# Nanobody design against a DUF4440 domain-containing protein

The site on this DUF4440 domain-containing protein, from leotiomyceta, mixes aromatic and aliphatic side chains with acidic and basic ones. A binder has to cover the nonpolar surface while compensating any polar groups it cuts off from water.

Target sequence: MTSIIQNSSPVDVVKAFIACVRTKDVEHMRKMMHPKATACLIRENEPHFKPLAEAIDPLAKAEQELVEVSWDEVEHIDGEYATVWATWSMHWDGELHQLGSSSYSCWKSPLSGWIILTMSDVARPPNDTVRV

Starting binder, a 118-residue nanobody (VHH): QVQLQESGGGLVQPGGSLRLSCAASGSTSSIVTMGWYRQVPGKERELVATITRSGRTKFADSARGRFTISRGNAKNTVYLQMNNLKPEDTAVYYCWSLRLDWPPIDTWGQGTQVTVSS

Structure prediction before any mutation:
């Protein structure tokens, strides 16, 4: 396998993980995260905890086009530990349905380079009222 | 959350027909796809058929031509019409739904047994 993951920064790994949403490449996403990686998803004013693998598994079953885009990334690194903050949007079949913010924690694996340990986010509907 | 309630399973002779129903309740307005998977003991769940809110359908090769899938008028109910049933169709059939969210959220029913006895 290529060395691209080993040479990538924490923010590069997170953006690559997000880019797999469009291709629904859940197998590749799993390689960018720890097997025990955890998601905390704030929805309807409550946190929901689950293995990150379980959170992304339904992606492969979606027939709709999903596109996540992120911006305003902030990366902090302390040795083998990093965090990545990002603002994001999610489009379903070209229509904006969610906005949010995410926080990723990452670990520099001796074998794999940076991989995701946790993902937490909050999501909300778009601020415009086109669905009214 | 979404809750799914299946009905319509049972015992049928080869060549017979069954109609499975699944009603969704809860946060149903965000459901974008519903459908059916089945599982034989010792094997992984496999797709049978799905239908999107827009009406697009998808079938496993084993079901194509024998099974049809439809949604009710309110689009909170999905039906699987299974015709010309074969012993190989014996399995637990699970209703499944996918909700619009990121990450996307799926939900499974408790399953209903279909048995095709020779």

All structures and binding effects here are model predictions, not experimental findings. Each round makes a substitution in the parent sequence, meaning the best binder so far. Residues are numbered sequentially along each chain, not by an antibody scheme.

## 1. Trp102Lys

Binder Trp102, in CDR3, lies against target Val21, Leu59, Glu68, Trp88 and Met90 and hydrogen-bonds to Glu68. Its backbone bonds to target Arg43 and Gln98. Predicted affinity for the Trp102Lys variant goes up, and it becomes the parent sequence.

Lysine gives up Val21 and Leu59 but keeps the other packing and the backbone bonds, and forms salt bridges with target Glu68 and Asp121. Its hydrocarbon stem and charged tip probably suit a pocket that is both greasy and acidic. Nearby, binder Pro104 trades target Pro58 for Leu66, and binder Pro103 leaves target Leu41.

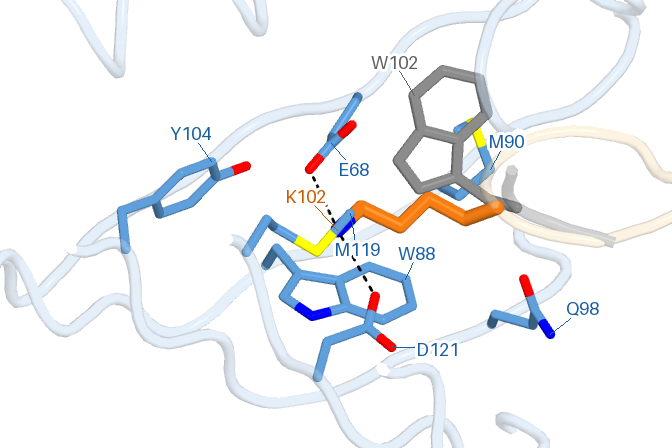
Trp102Lys, with the old side chain in gray, the new one in orange and target residues including Glu68, Trp88, Met90 and Asp121 in blue. Here and below, any dashes link polar atoms that lie close in one sampled model; the text goes by what most predictions agree on, which may be fewer bonds.

## 2. Leu98Met

Binder Leu98, in CDR3, touches target Ala62. With the Leu98Met substitution, the complex is predicted to be more stable, so methionine is carried forward.

Methionine keeps Ala62 and also reaches target Pro58 and Lys61. Its longer, unbranched chain probably fits along this helical surface better than a forked leucine does.

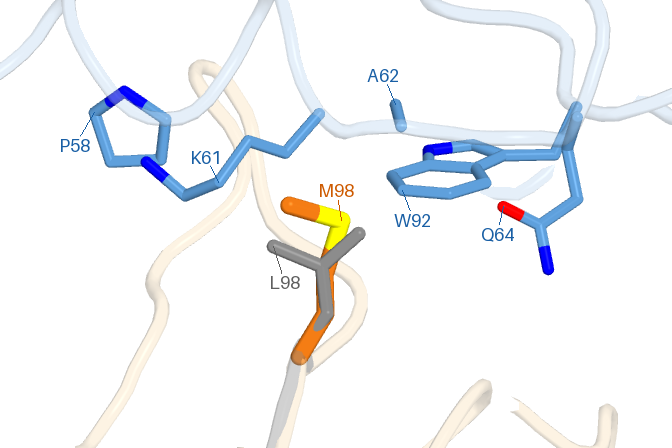
Leu98Met with target Pro58, Lys61 and Ala62.

## 3. Leu100Lys

Binder Leu100, also in CDR3, rests on target Trp92, His97 and Gln98. In the model, Leu100Lys seems to help binding, and it joins the parent sequence.

Lysine stays against Trp92 and His97, loses Gln98 and forms no salt bridge, so the contacts do not explain the gain.

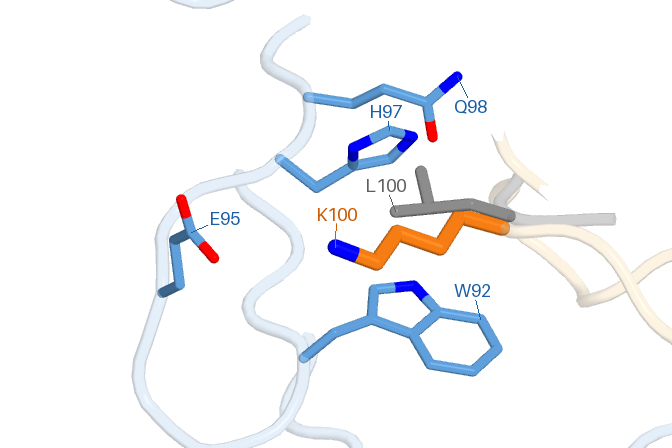
Leu100Lys with target Trp92, Glu95, His97 and Gln98.

## 4. Lys102Leu

Binder Lys102 pairs with target Glu68 and Asp121 while lying against Trp88 and Met90. With Lys102Leu, the binder is expected to bind much less tightly, and lysine stays.

Leucine preserves the packing and backbone bonds and adds target Val21, but both salt bridges disappear. Nonpolar contact apparently cannot make up for leaving the carboxylates without a partner.

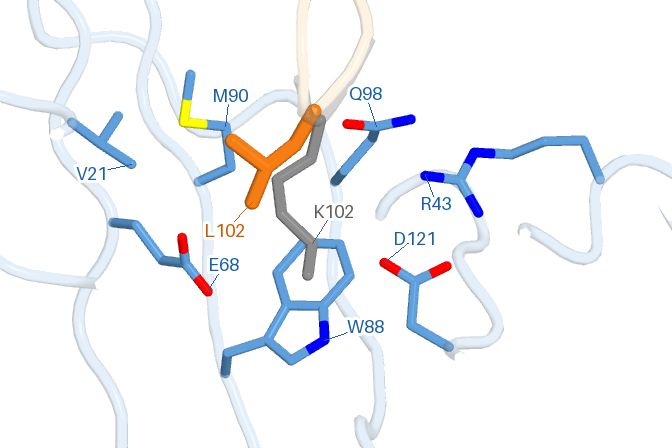
Lys102Leu with target Val21, Glu68, Trp88, Met90 and Asp121.

## 5. Val32Ile

Binder Val32, in CDR1, sits against target Gln64 and Trp92. One would expect the Val32Ile variant to bind about as tightly as the parent sequence, which keeps valine.

Isoleucine touches the same residues. It shares valine's branch at the beta carbon, and its extra carbon seems to be accommodated without adding anything.

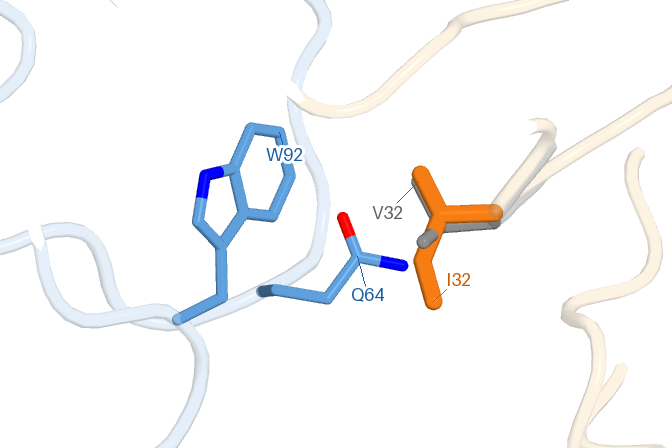
Val32Ile with target Gln64 and Trp92.

## 6. Lys102Glu

This substitution reverses the charge of binder Lys102, the partner of target Glu68 and Asp121. Lys102Glu is predicted to be strongly detrimental to binding and is not kept.

Glutamate retains the packing and backbone bonds and finds a salt bridge with target Arg43. However, it puts negative charge close to Glu68 and Asp121, and repulsion in place of attraction probably outweighs the new pairing.

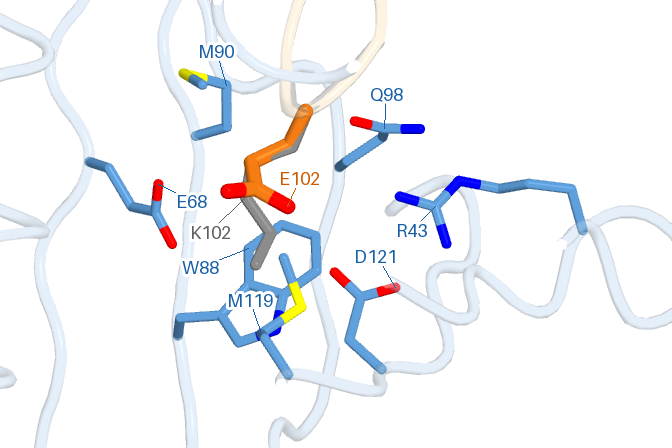
Lys102Glu with target Arg43, Glu68 and Asp121.

## 7. Val32Gln

Glutamine replaces binder Val32, the small nonpolar neighbor of target Gln64 and Trp92. Predicted affinity for the Val32Gln variant drops sharply, so the parent sequence stands.

Glutamine still touches both residues, but binder Thr50 loses its hydrogen bond to target Glu63, and binder Met98 leaves target Pro58 and Lys61. A longer side chain without the beta branch may disturb how the surrounding loops sit.

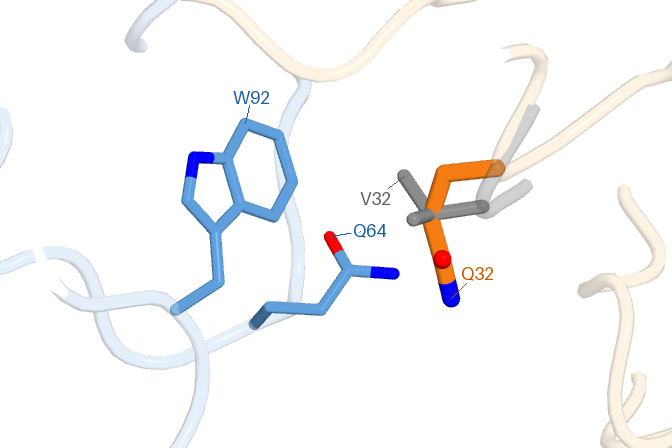
Val32Gln with target Gln64 and Trp92.

## 8. Asp106Asn

Binder Asp106, in CDR3, touches target Pro58 and forms a salt bridge with Lys61. If the binder acquires Asp106Asn, the modelled complex is far less stable, and aspartate is retained.

Asparagine keeps the Pro58 contact, but the salt bridge is gone and the binder shifts on the target. Because the two side chains are so alike in shape, the charge is the likely anchor.

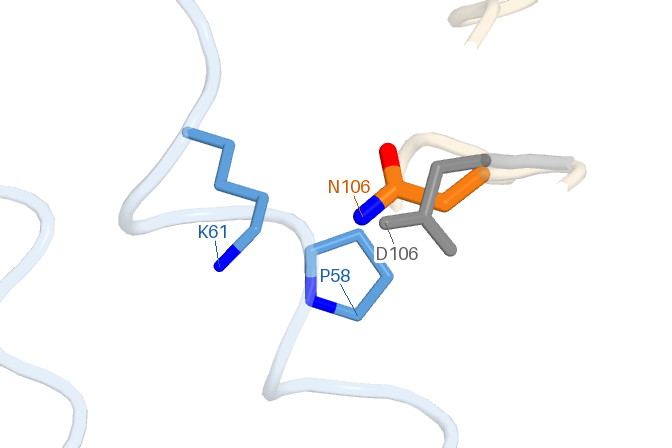
Asp106Asn with target Pro58 and Lys61.

## 9. Val32Leu

Leucine lengthens binder Val32, which contacts target Gln64 and Trp92, while keeping it nonpolar. In the prediction, Val32Leu seems to hurt binding badly, and it is set aside.

The direct contacts survive, but the hydrogen bonds from binder Thr33 to target Gln64 and from binder Thr50 to target Glu63 do not. Binder Met98 also loses target Pro58. Since the isomer isoleucine is tolerated, the position of the branch probably matters more than volume.

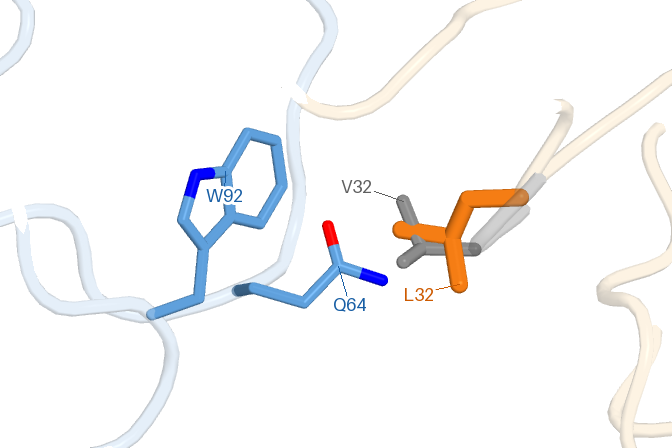
Val32Leu with target Gln64 and Trp92.

## 10. Lys58Arg

Binder Lys58, in CDR2, only grazes target Glu63. With Lys58Arg, the binder is expected to bind about as tightly as before, and the parent sequence is unchanged.

Arginine is just as distant a neighbor of Glu63. Exchanging positive side chains at the fringe of the interface apparently matters little.

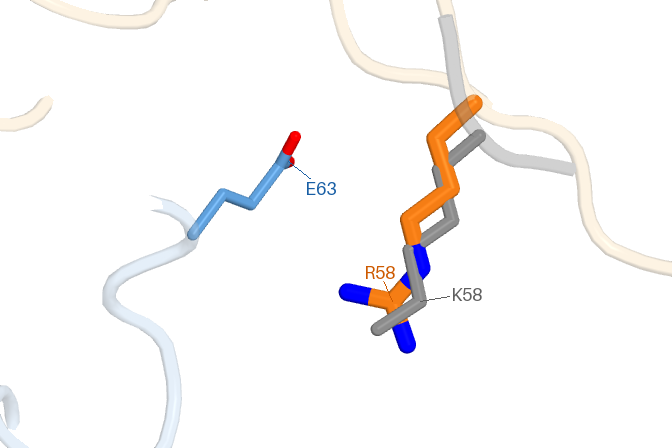
Lys58Arg with target Glu63.

## 11. Thr52Ser

Binder Thr52, in CDR2, makes marginal contact with target Glu63 and Gln64. One would expect the Thr52Ser variant to bind much as the parent sequence does, and threonine stays.

Serine only brushes Gln64. The missing methyl group probably buries too little surface to matter.

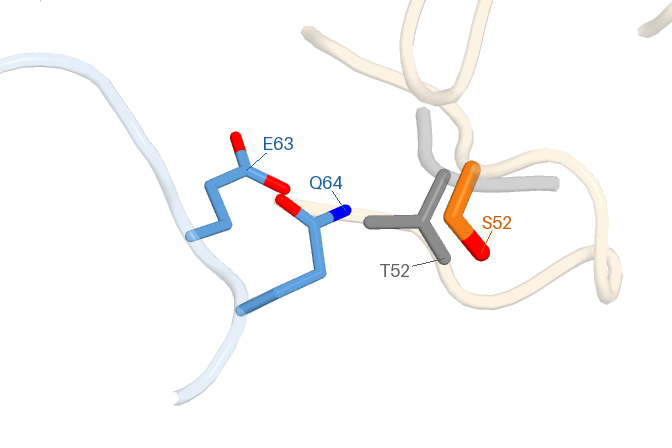
Thr52Ser with target Glu63 and Gln64.

## 12. Asp106Ala

Alanine removes the carboxylate of binder Asp106, which lies by target Pro58 and pairs with Lys61. Asp106Ala is predicted to be highly detrimental to binding and is dropped.

Like asparagine, alanine keeps Pro58 and loses the salt bridge. The shared result for polar and nonpolar replacements again points to the negative charge.

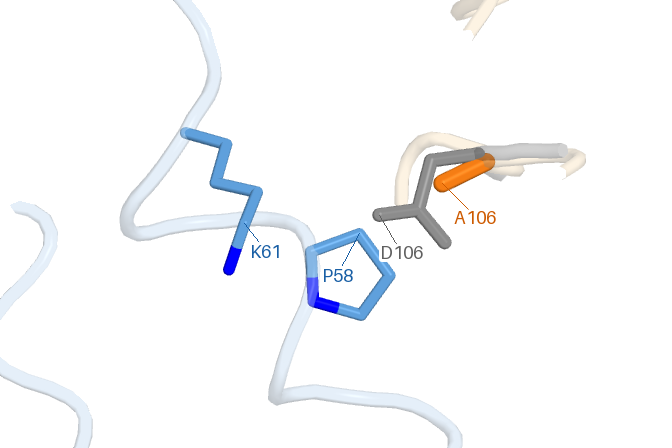
Asp106Ala with target Pro58 and Lys61.

## 13. Val32His

Histidine puts a polar ring in place of binder Val32, beside target Gln64 and Trp92. Predicted affinity for the Val32His variant falls steeply, so valine remains.

Histidine keeps both contacts and hydrogen-bonds to Gln64. Binder Lys58 gains a salt bridge with target Glu63, and binder Pro103 meets target Leu59. However, framework residue Tyr37 of the binder leaves target Lys61, and binder Thr50 loses its bond to Glu63. That bond also breaks with glutamine and leucine, suggesting that side chains without a beta branch unsettle this region.

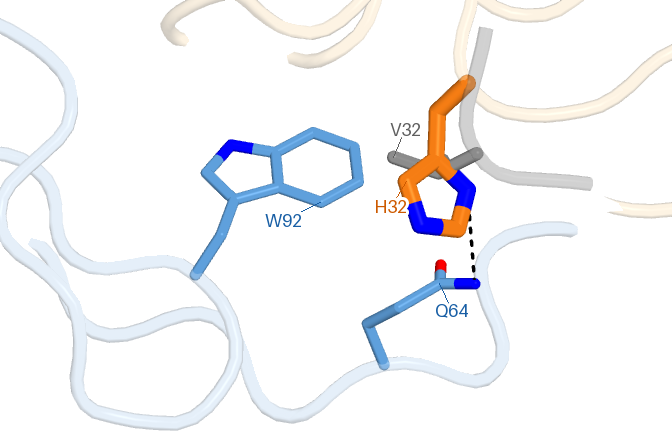
Val32His with target Gln64 and Trp92.

## 14. Met98Tyr

Binder Met98 lies along target Pro58, Lys61 and Ala62. With the Met98Tyr substitution, the complex is predicted to be much less stable, and methionine is kept.

Tyrosine leaves Pro58 and Lys61, contacts target Ala62, Gln64 and Trp92, and hydrogen-bonds to Gln64 and the Glu63 backbone. Meanwhile binder Val32 loses Trp92, and binder Thr33 and Thr50 lose their hydrogen bonds. The rigid ring seems to gain its contacts by displacing its neighbors.

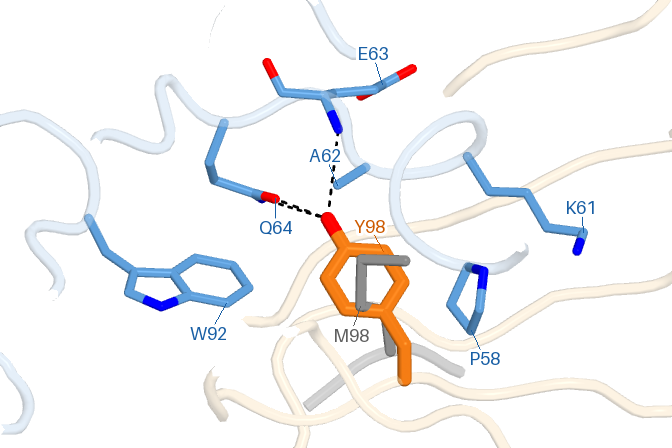
Met98Tyr with target Pro58, Lys61, Ala62, Glu63, Gln64 and Trp92.

## 15. Asp101Ala

Binder Asp101, in CDR3, forms a salt bridge with target Arg43 and a hydrogen bond with Gln98. In the model, Asp101Ala seems roughly neutral for binding, and it is not adopted.

Both interactions vanish, but the alanine backbone bonds to target Trp92, the backbone of binder Lys100 bonds to target His97, and binder Pro103 regains target Leu41. These gains may offset the loss, or the salt bridge may contribute little to begin with.

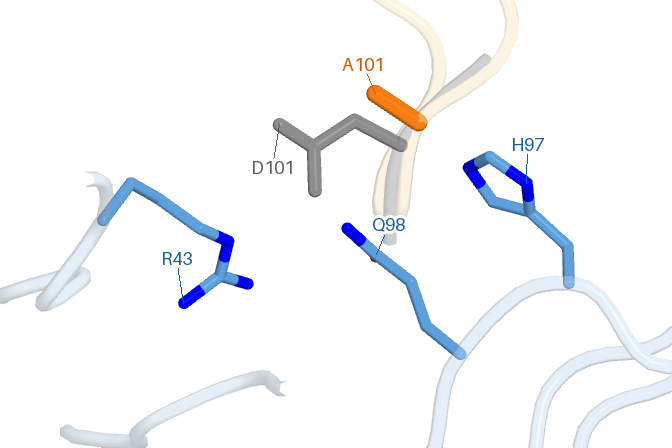
Asp101Ala with target Arg43, His97 and Gln98.

## 16. Lys102Tyr

Tyrosine replaces binder Lys102 between target Trp88, Met90, Glu68 and Asp121. With Lys102Tyr, the binder is expected to bind far less tightly, and lysine stays.

Tyrosine keeps the packing and backbone bonds, adds target Val21 and hydrogen-bonds to Glu68. Binder Pro103 gains target Leu41, while binder Asp101 packs less closely against target Arg43. As with the original tryptophan, a neutral hydrogen bond appears to be a poor replacement for the salt bridges.

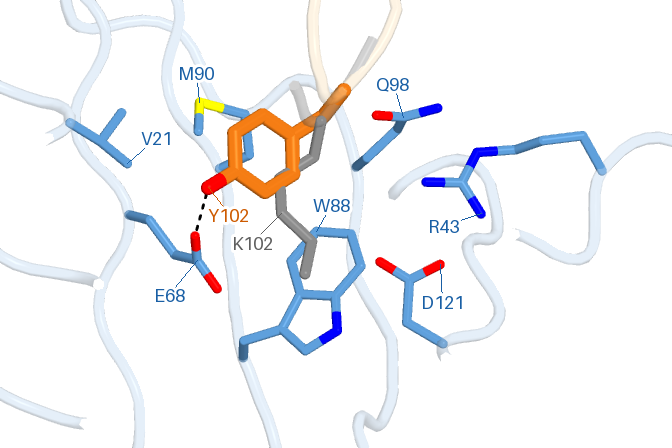
Lys102Tyr with target Val21, Glu68, Trp88, Met90 and Asp121.

## 17. Thr33Ile

Binder Thr33, in CDR1, hydrogen-bonds to target Gln64. One would expect the Thr33Ile variant to bind more weakly than the parent sequence, which keeps threonine.

Isoleucine rests against target Glu63 and Gln64 but has no hydroxyl. Nonpolar contact with these polar residues probably does not repay the lost bond.

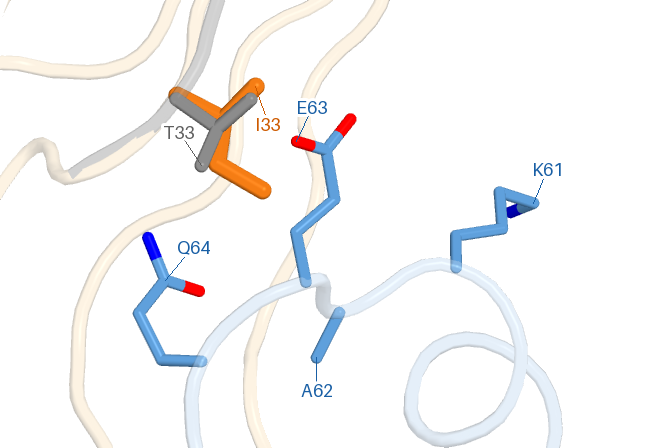
Thr33Ile with target Glu63 and Gln64.

## The resulting design

The best design carries Trp102Lys, Leu98Met and Leu100Lys, all in CDR3. It is predicted to bind far better than the starting nanobody, and its interface is modelled with confidence.

Final sequence: QVQLQESGGGLVQPGGSLRLSCAASGSTSSIVTMGWYRQVPGKERELVATITRSGRTKFADSARGRFTISRGNAKNTVYLQMNNLKPEDTAVYYCWSMRKDKPPIDTWGQGTQVTVSS

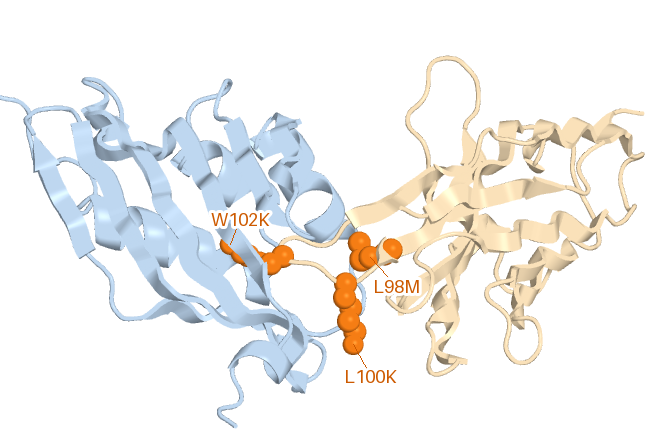
The whole final complex, with the target in pale blue, the binder in pale orange and side chains that differ from the start as orange spheres.

## What the target wants from a binder

The predictions favor a CDR3 with specific charge pairs. Binder position 102 wants lysine, reaching past target Trp88 and Met90 to Glu68 and Asp121, and position 106 wants aspartate opposite target Lys61. Between them, binder Pro103 and Pro104 cover nonpolar surface, though neither is tested. Flexible methionine suits position 98, along target Pro58, Lys61 and Ala62, and lysine is preferred to leucine at 100 for unclear reasons.

In CDR1, the predictions favor beta-branched valine or isoleucine at 32 and a hydrogen-bonding threonine at 33. Conservative changes at binder positions 52 and 58 are tolerated, as is alanine at 101.

The changes to avoid are neutral or acidic residues at 102, loss of charge at 106, a bulky ring at 98, and side chains without a beta branch at 32. New contacts are not expected to help when they cost the binder its hydrogen bonds to target Glu63 and Gln64.